The starting design is a nanobody (VHH) that sits against a helix and a neighbouring strand of its target, a probable phenylacetate degradation protein from Bacillales.

Target sequence: MAQEELQLHEGLEATCWELLQQVTDPEIPVISMVEMGMIHKVRVEADVVHVEVLPTFVGCPALEIMKRNITEKLVEAEGINQVQVAFVYDPAWTSDRIALDARDKLKSFGIAPPPLDFKPGDTWEVACPYCDSPYTQMENLFGPAACRSILYCRHCKNPFEALKPIY

Starting nanobody: QVQLVESGGGVVQPGRSLRLSCAASGFTVYDANMGWYRQAPGKQRELVASIMPYDGSTNYADSVKGRFTISRDNSKNTMYLQMNSLKPEDTAVYYCAKGDEEGDLVSLYWGQGTQVTVSS

Predicted starting complex, target first:
Amino acid sequence: MAQEELQLHEGLEATCWELLQQVTDPEIPVISMVEMGMIHKVRVEADVVHVEVLPTFVGCPALEIMKRNITEKLVEAEGINQVQVAFVYDPAWTSDRIALDARDKLKSFGIAPPPLDFKPGDTWEVACPYCDSPYTQMENLFGPAACRSILYCRHCKNPFEALKPIY
Amino acid sequence: QVQLVESGGGVVQPGRSLRLSCAASGFTVYDANMGWYRQAPGKQRELVASIMPYDGSTNYADSVKGRFTISRDNSKNTMYLQMNSLKPEDTAVYYCAKGDEEGDLVSLYWGQGTQVTVSS
């Protein structure tokens, strides 16, 4: 491609990344799909944007909702009239992909962020997202979604959710 | 041939209402993903409202929730946008859009637009 055309595509790709920051996770509305580490690749070719998404788990009807929301948002960009969204499983999504600065947003929503660098054999210890107390207990390993658990803080006496480490 | 023709725009005072129409030909509105977008001068185009084929589930921009209503009339093959409690911030060219899905690719078809001006 000519130098000028390459620079235009890079600018439009940057615009698409900025727009994707406004597309939230259907189950955690305080965090974007970008902050959740679900957007793998964005490539613009003429008036078409190609997006690769790493789903957090298989079989969720939220995949169609995500595709719709991504499509509707990206056509806001001047110069984009076609959107292709592919769900890919290589690389696999891991909870370490969640942006570091998004972890405070999770806490503000009452969700304890997953531990970083969690390995097989590690003990999953959860601090309360409200008061940071380590004195918490598991109430239900399987919360309202497959990736979340329900816990109770013995210090501040609040129930909360936690995101499971996925490695 | 797909055609989308918007109408119903105009100049109104804040707090008033307008109803935009999008007359469609070359396809059935009920069977298509349809939407309204708007673009104010110097700003990026933004989604205002969308409506899914068949079941008619809707999506709205936060800035218009509770004030705007998207709807369809199958007998007239027409989509509408009822805009209530209009604000100066709603001033824009409003575009009717049709989504065309082919596999994983979604293509957009656009109308020519209708101007809405809300002046104090």

All structures here are computed models, and every statement about binding is a prediction drawn from them, not a measurement. Residues are numbered sequentially along each chain, without an antibody numbering scheme.

The nanobody's framework residues Y37, Q44, R45 and L47 cover the target around E72, V75 and E76. In CDR2, S50 and N59 hydrogen-bond to target E72, while M52 rests against target R68. CDR3 runs alongside the strand: V106 and L108 pair backbone to backbone with target V83 and N81, and lean on target T71 and V75, respectively. Nearby, binder D104 forms a salt bridge with target K67. This design is the initial reference, and any mutant that improves on the reference replaces it.

V106E underperforms the reference in silico by a wide margin. Valine lies against target T71 while its backbone pairs with target V83, but the glutamate mutant cannot be placed reliably on the target. A longer, charged side chain is probably hard to accommodate so close to the paired backbones.

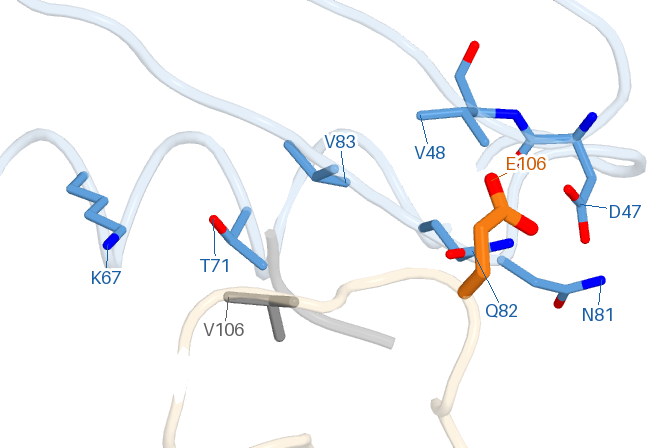
V106E laid onto the reference pose near target K67, T71 and V83, with the old side chain gray, the new one orange and target residues blue. Dashes in these pictures mark polar contacts in a single prediction; the text goes by what most predictions agree on, which may be fewer bonds.

D104T with L108H is expected to reduce affinity sharply. The pair removes the charge that engages target K67 and the leucine that covers target V75, and the model settles on no dependable binding geometry. Either loss could matter, and this mutant does not separate them.

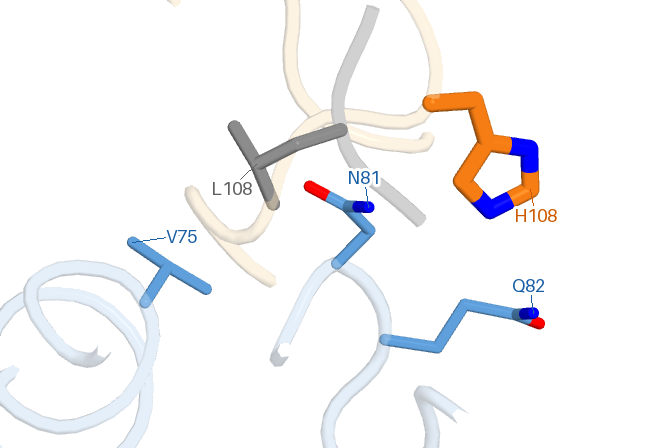
L108H laid onto the reference pose, with target V75, N81 and Q82.

S50H also falls far short of the reference in silico. The small serine hydrogen-bonds to target E72, whereas histidine leaves the pose too uncertain to read contacts from. Its ring may be too bulky for the space between CDR2 and the helix.

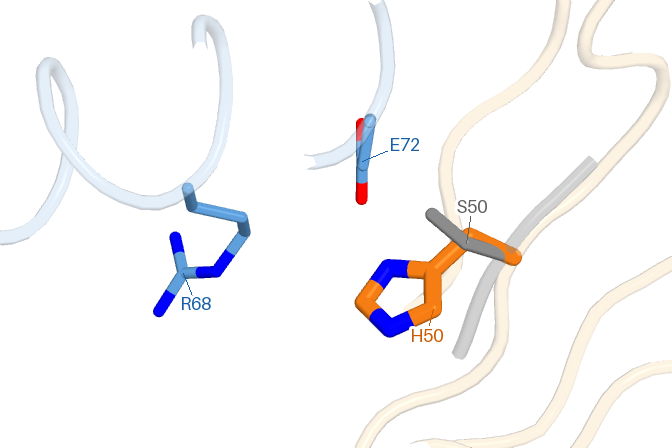
S50H with target R68 and E72.

Combining N59Y and L108N brings a large predicted loss of affinity. In the reference, N59 hydrogen-bonds to target E72 and L108 gives target V75 a nonpolar partner. The mutant has no trustworthy pose, so crowding by tyrosine and the polarity of asparagine both remain possible causes.

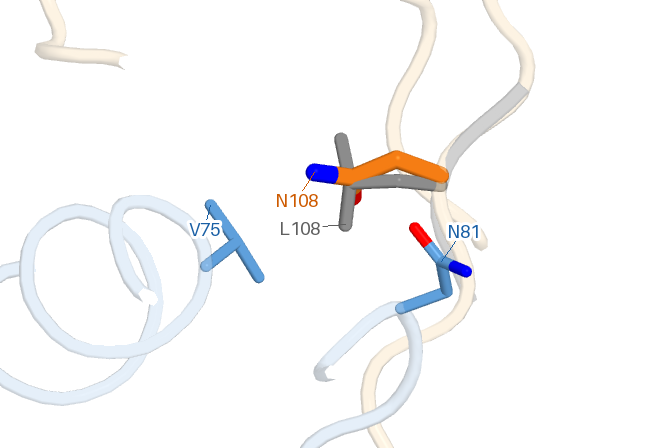
L108N overlaid on the reference pose, beside target V75 and N81.

G99F outperforms the reference in silico. Glycine makes no lasting contact, while phenylalanine reaches from CDR3 to lie against target T71 and E72. Binder D104 also picks up contact with target Q84. The ring plausibly fills empty space over the helix, covering the threonine methyl group and the aliphatic part of the glutamate. This mutant becomes the reference.

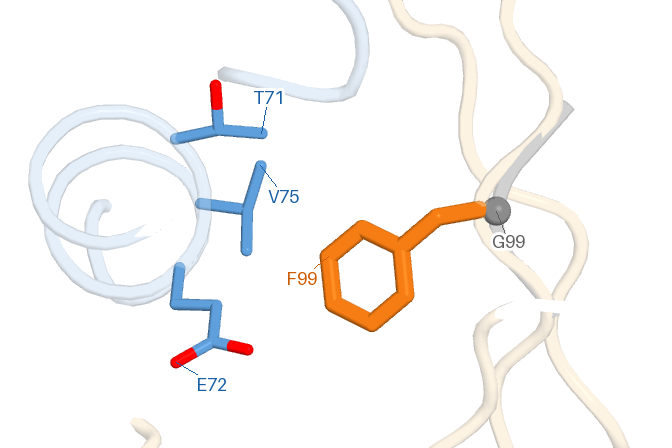
G99F with target T71, E72 and V75.

G103D is expected to enhance affinity. The local contacts do not explain why: glycine's backbone hydrogen bond to target K67 disappears, and aspartate finds no steady partner. Over in CDR2, however, S57 gains hydrogen bonds to target R68, and N59 bonds to target N69, so the mutation may shift how the nanobody sits. G103D joins G99F in the reference.

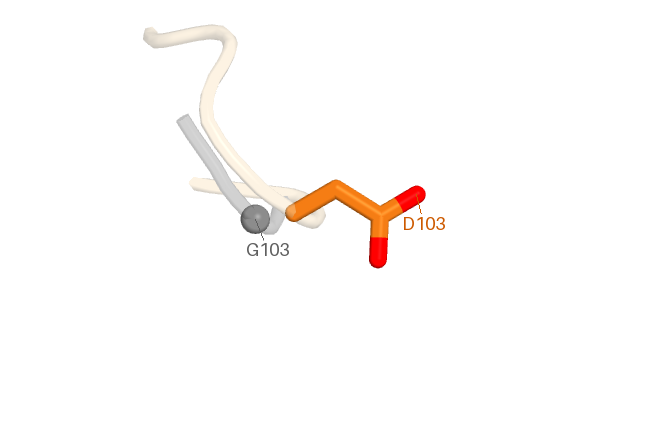
G103D, with no target residue near enough to be drawn.

With V106L, predicted affinity drops steeply. Leucine keeps valine's contact with target T71 and its backbone pairing with target V83, and binder S107 gains packing against target Q82. Yet the hydrogen bonds from the binder's S57 backbone to target R68 and from binder N59 to target N69 are lost. Hydrophobicity alone seems insufficient here, and valine's compact, beta-branched shape may suit both the strand and the available space.

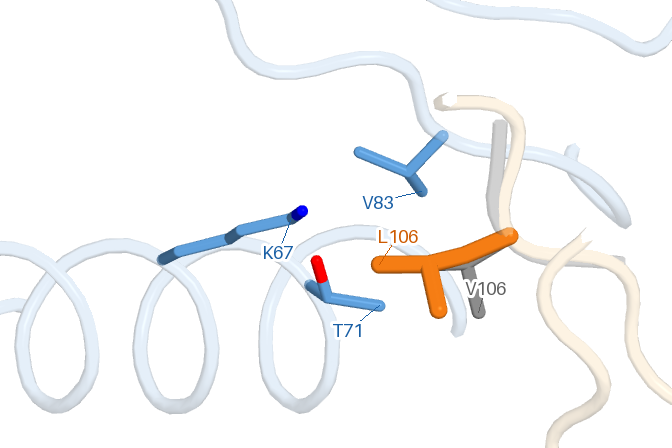
V106L among target K67, T71 and V83.

F99H underperforms in silico. Histidine still meets target T71 but gives up phenylalanine's contact with target E72. Binder Q44 gains contact with target A77, while binder Y37 loses target E76 and CDR2 loses some hydrogen bonding to target R68. A smaller, more polar ring appears to cover the helix less well, and F99 stays.

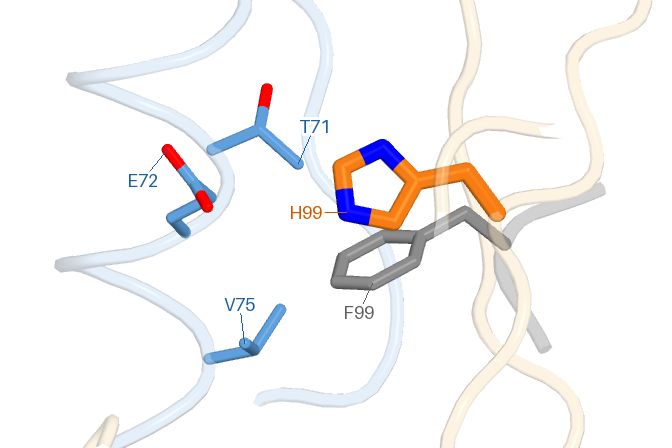
F99H beside target T71, E72 and V75.

L105I leaves predicted affinity essentially unchanged. Leucine touches target Q82, and isoleucine extends that contact to target Q84, but binder L108 and W110 lose hydrogen bonds to target N81. Gains and losses along the strand may cancel, and the mutation is not kept.

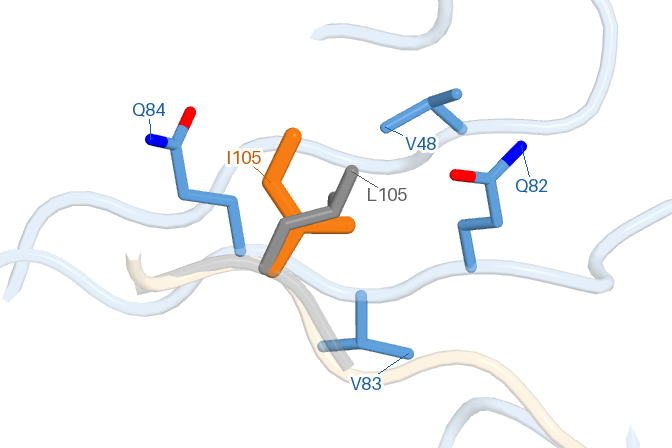
L105I with target V48, Q82, V83 and Q84.

S57F performs on a par with the reference in silico. Serine's hydrogen bonds to target R68 give way to a glancing contact from the ring, while the backbone of binder L108 bonds further to target N81. The serine's bonds therefore look dispensable or readily offset. The reference retains S57.

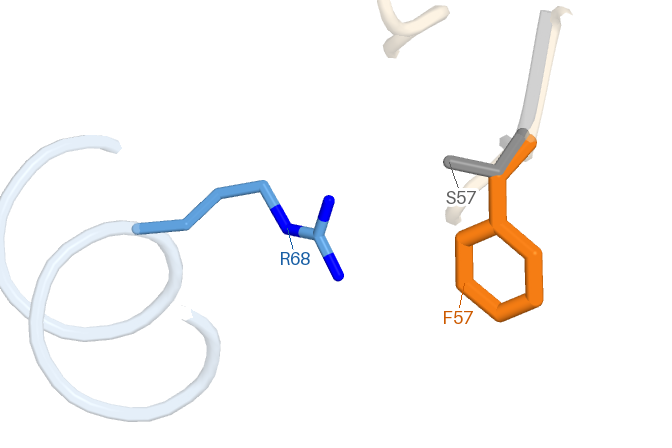
S57F next to target R68.

V106H is expected to reduce affinity greatly. Histidine preserves the contacts with target T71 and V83 and even reaches target K67, but binder S50 and S57 lose their hydrogen bonds to target R68. As with leucine, a larger side chain here seems to disturb the seating of CDR2.

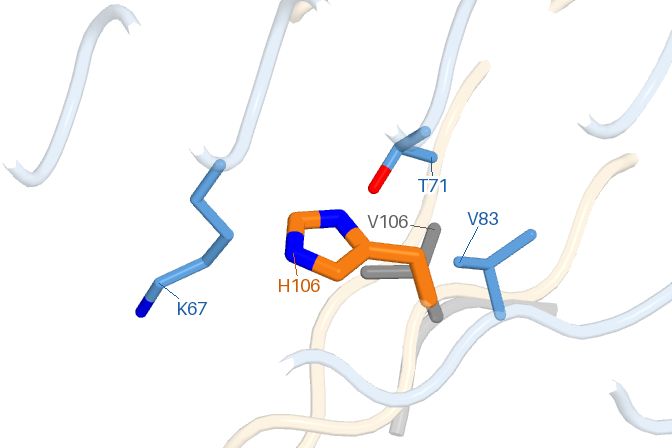
V106H with target K67, T71 and V83.

N33D together with T58F makes no appreciable difference in silico. Binder N33 only grazes target E72, whereas D33 forms a salt bridge with target R68. F58 loses threonine's faint contact with that arginine, and the hydrogen bonds from binder S57 to target R68 and binder N59 to target N69 disappear. The salt bridge may simply replace other polar contacts. Neither mutation is carried forward.

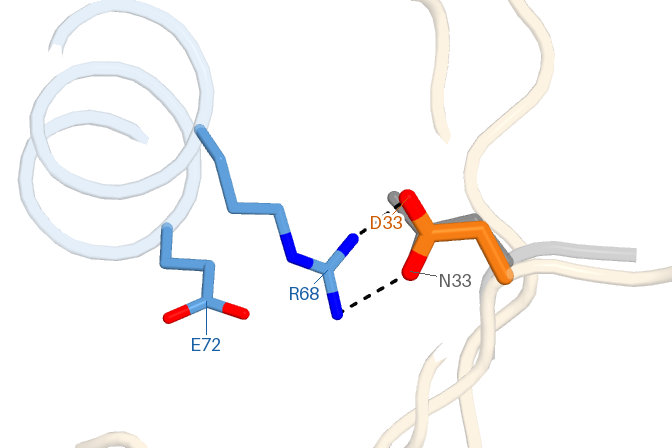
N33D with target R68 and E72.

The F99N and L108N double mutant underperforms heavily in silico. N99 merely brushes target T71 and E72, which phenylalanine covers. N108 keeps the contact with target V75 and the backbone pairing with target N81, but no longer packs against the latter. Binder S50 and S57 lose their bonds to target R68, and binder E101 comes close to the like-charged target E64. Lost nonpolar surface is a likely cause, though the share of each mutation is unknown.

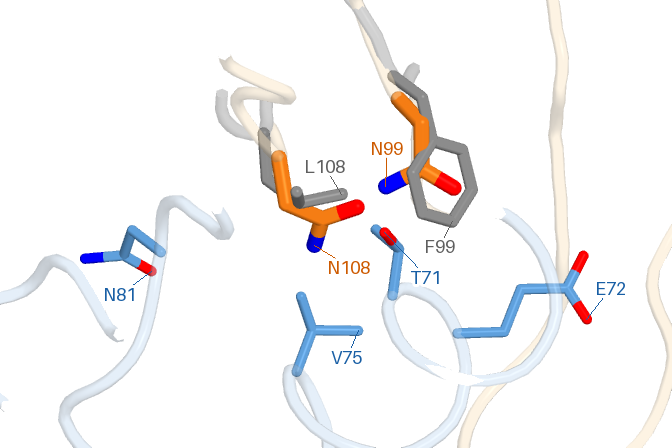
F99N and L108N with target T71, E72, V75 and N81.

For L108K, the expected reduction in affinity is large. Lysine retains leucine's contacts with target V75 and N81 and adds hydrogen bonds to target N81 and the I80 backbone, while binder F99 gains contact with V75. However, binder R45 loses its bond to the target V75 backbone, and CDR2 loses bonds to target R68. The added polar contacts apparently cannot repay the cost of putting a charge beside a hydrophobic valine.

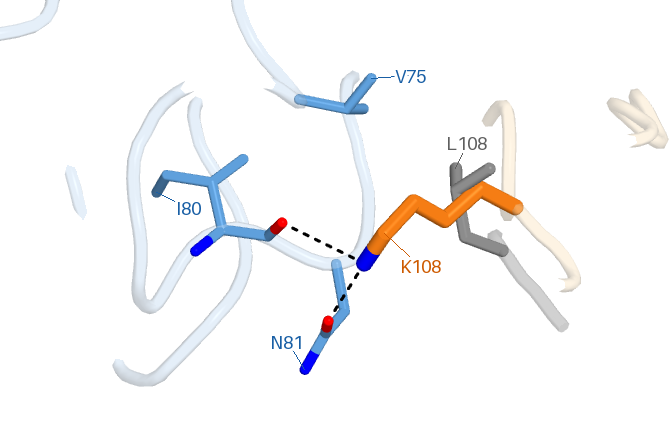
L108K near target V75, I80 and N81.

N33W with S107T outperforms the reference in silico. Where asparagine scarcely reaches target E72, tryptophan spreads across target R68, T71 and E72 and hydrogen-bonds to E72. T107 keeps serine's hydrogen bond to target Q82 and adds packing against it, and the binder's L108 backbone bonds further to target N81. The broad indole and the strand-favoring threonine could each help, but their effects are not separated. Both are kept.

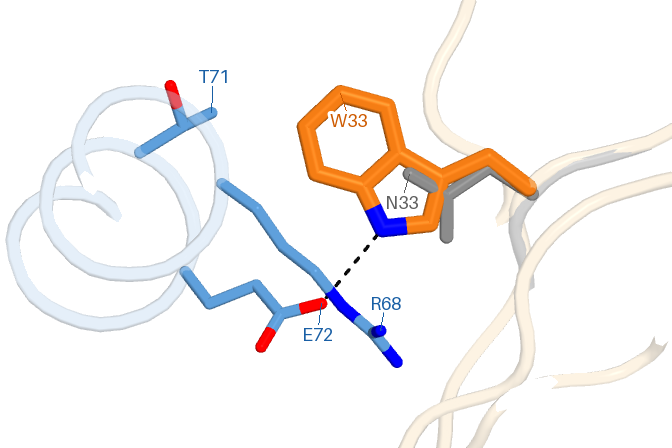
N33W with target R68, T71 and E72.

The best design overall carries N33W, G99F, G103D and S107T. It far outperforms the starting nanobody in silico, and its interface is predicted with confidence.

Final sequence: QVQLVESGGGVVQPGRSLRLSCAASGFTVYDAWMGWYRQAPGKQRELVASIMPYDGSTNYADSVKGRFTISRDNSKNTMYLQMNSLKPEDTAVYYCAKFDEEDDLVTLYWGQGTQVTVSS

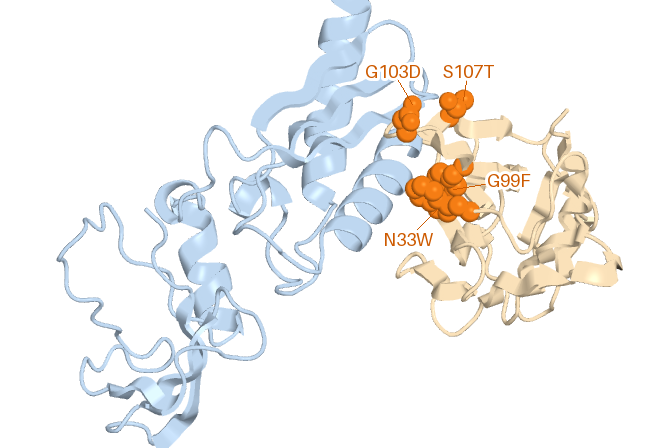
The whole final complex, with the target pale blue, the binder pale orange and the side chains that differ from the start as orange spheres.

Against this target, the predictions favor a binder that covers the helix with aromatic side chains while pairing CDR3 with the adjacent strand. Phenylalanine at binder position 99 suits target T71 and E72 better than glycine or histidine. Tryptophan at 33 extends that cover to target R68, with the caveat that it is assessed only alongside threonine at 107. Along the strand, the models prefer compact valine at binder position 106 and nonpolar leucine at 108, facing target T71 and V75.

Around this core, the favored design keeps small, polar S50 and N59 bonded to target E72, acidic E101 and D104 paired with target K67, and the framework against target V75 and E76. Aspartate is preferred to glycine at binder position 103, apparently for indirect reasons, while positions 57 and 105 tolerate the substitutions tried. The predictions argue against larger side chains at binder position 106, polar or charged ones at 108, and histidine's bulk at 50. They also caution that a new local contact may be worth little when contacts elsewhere on the helix are lost.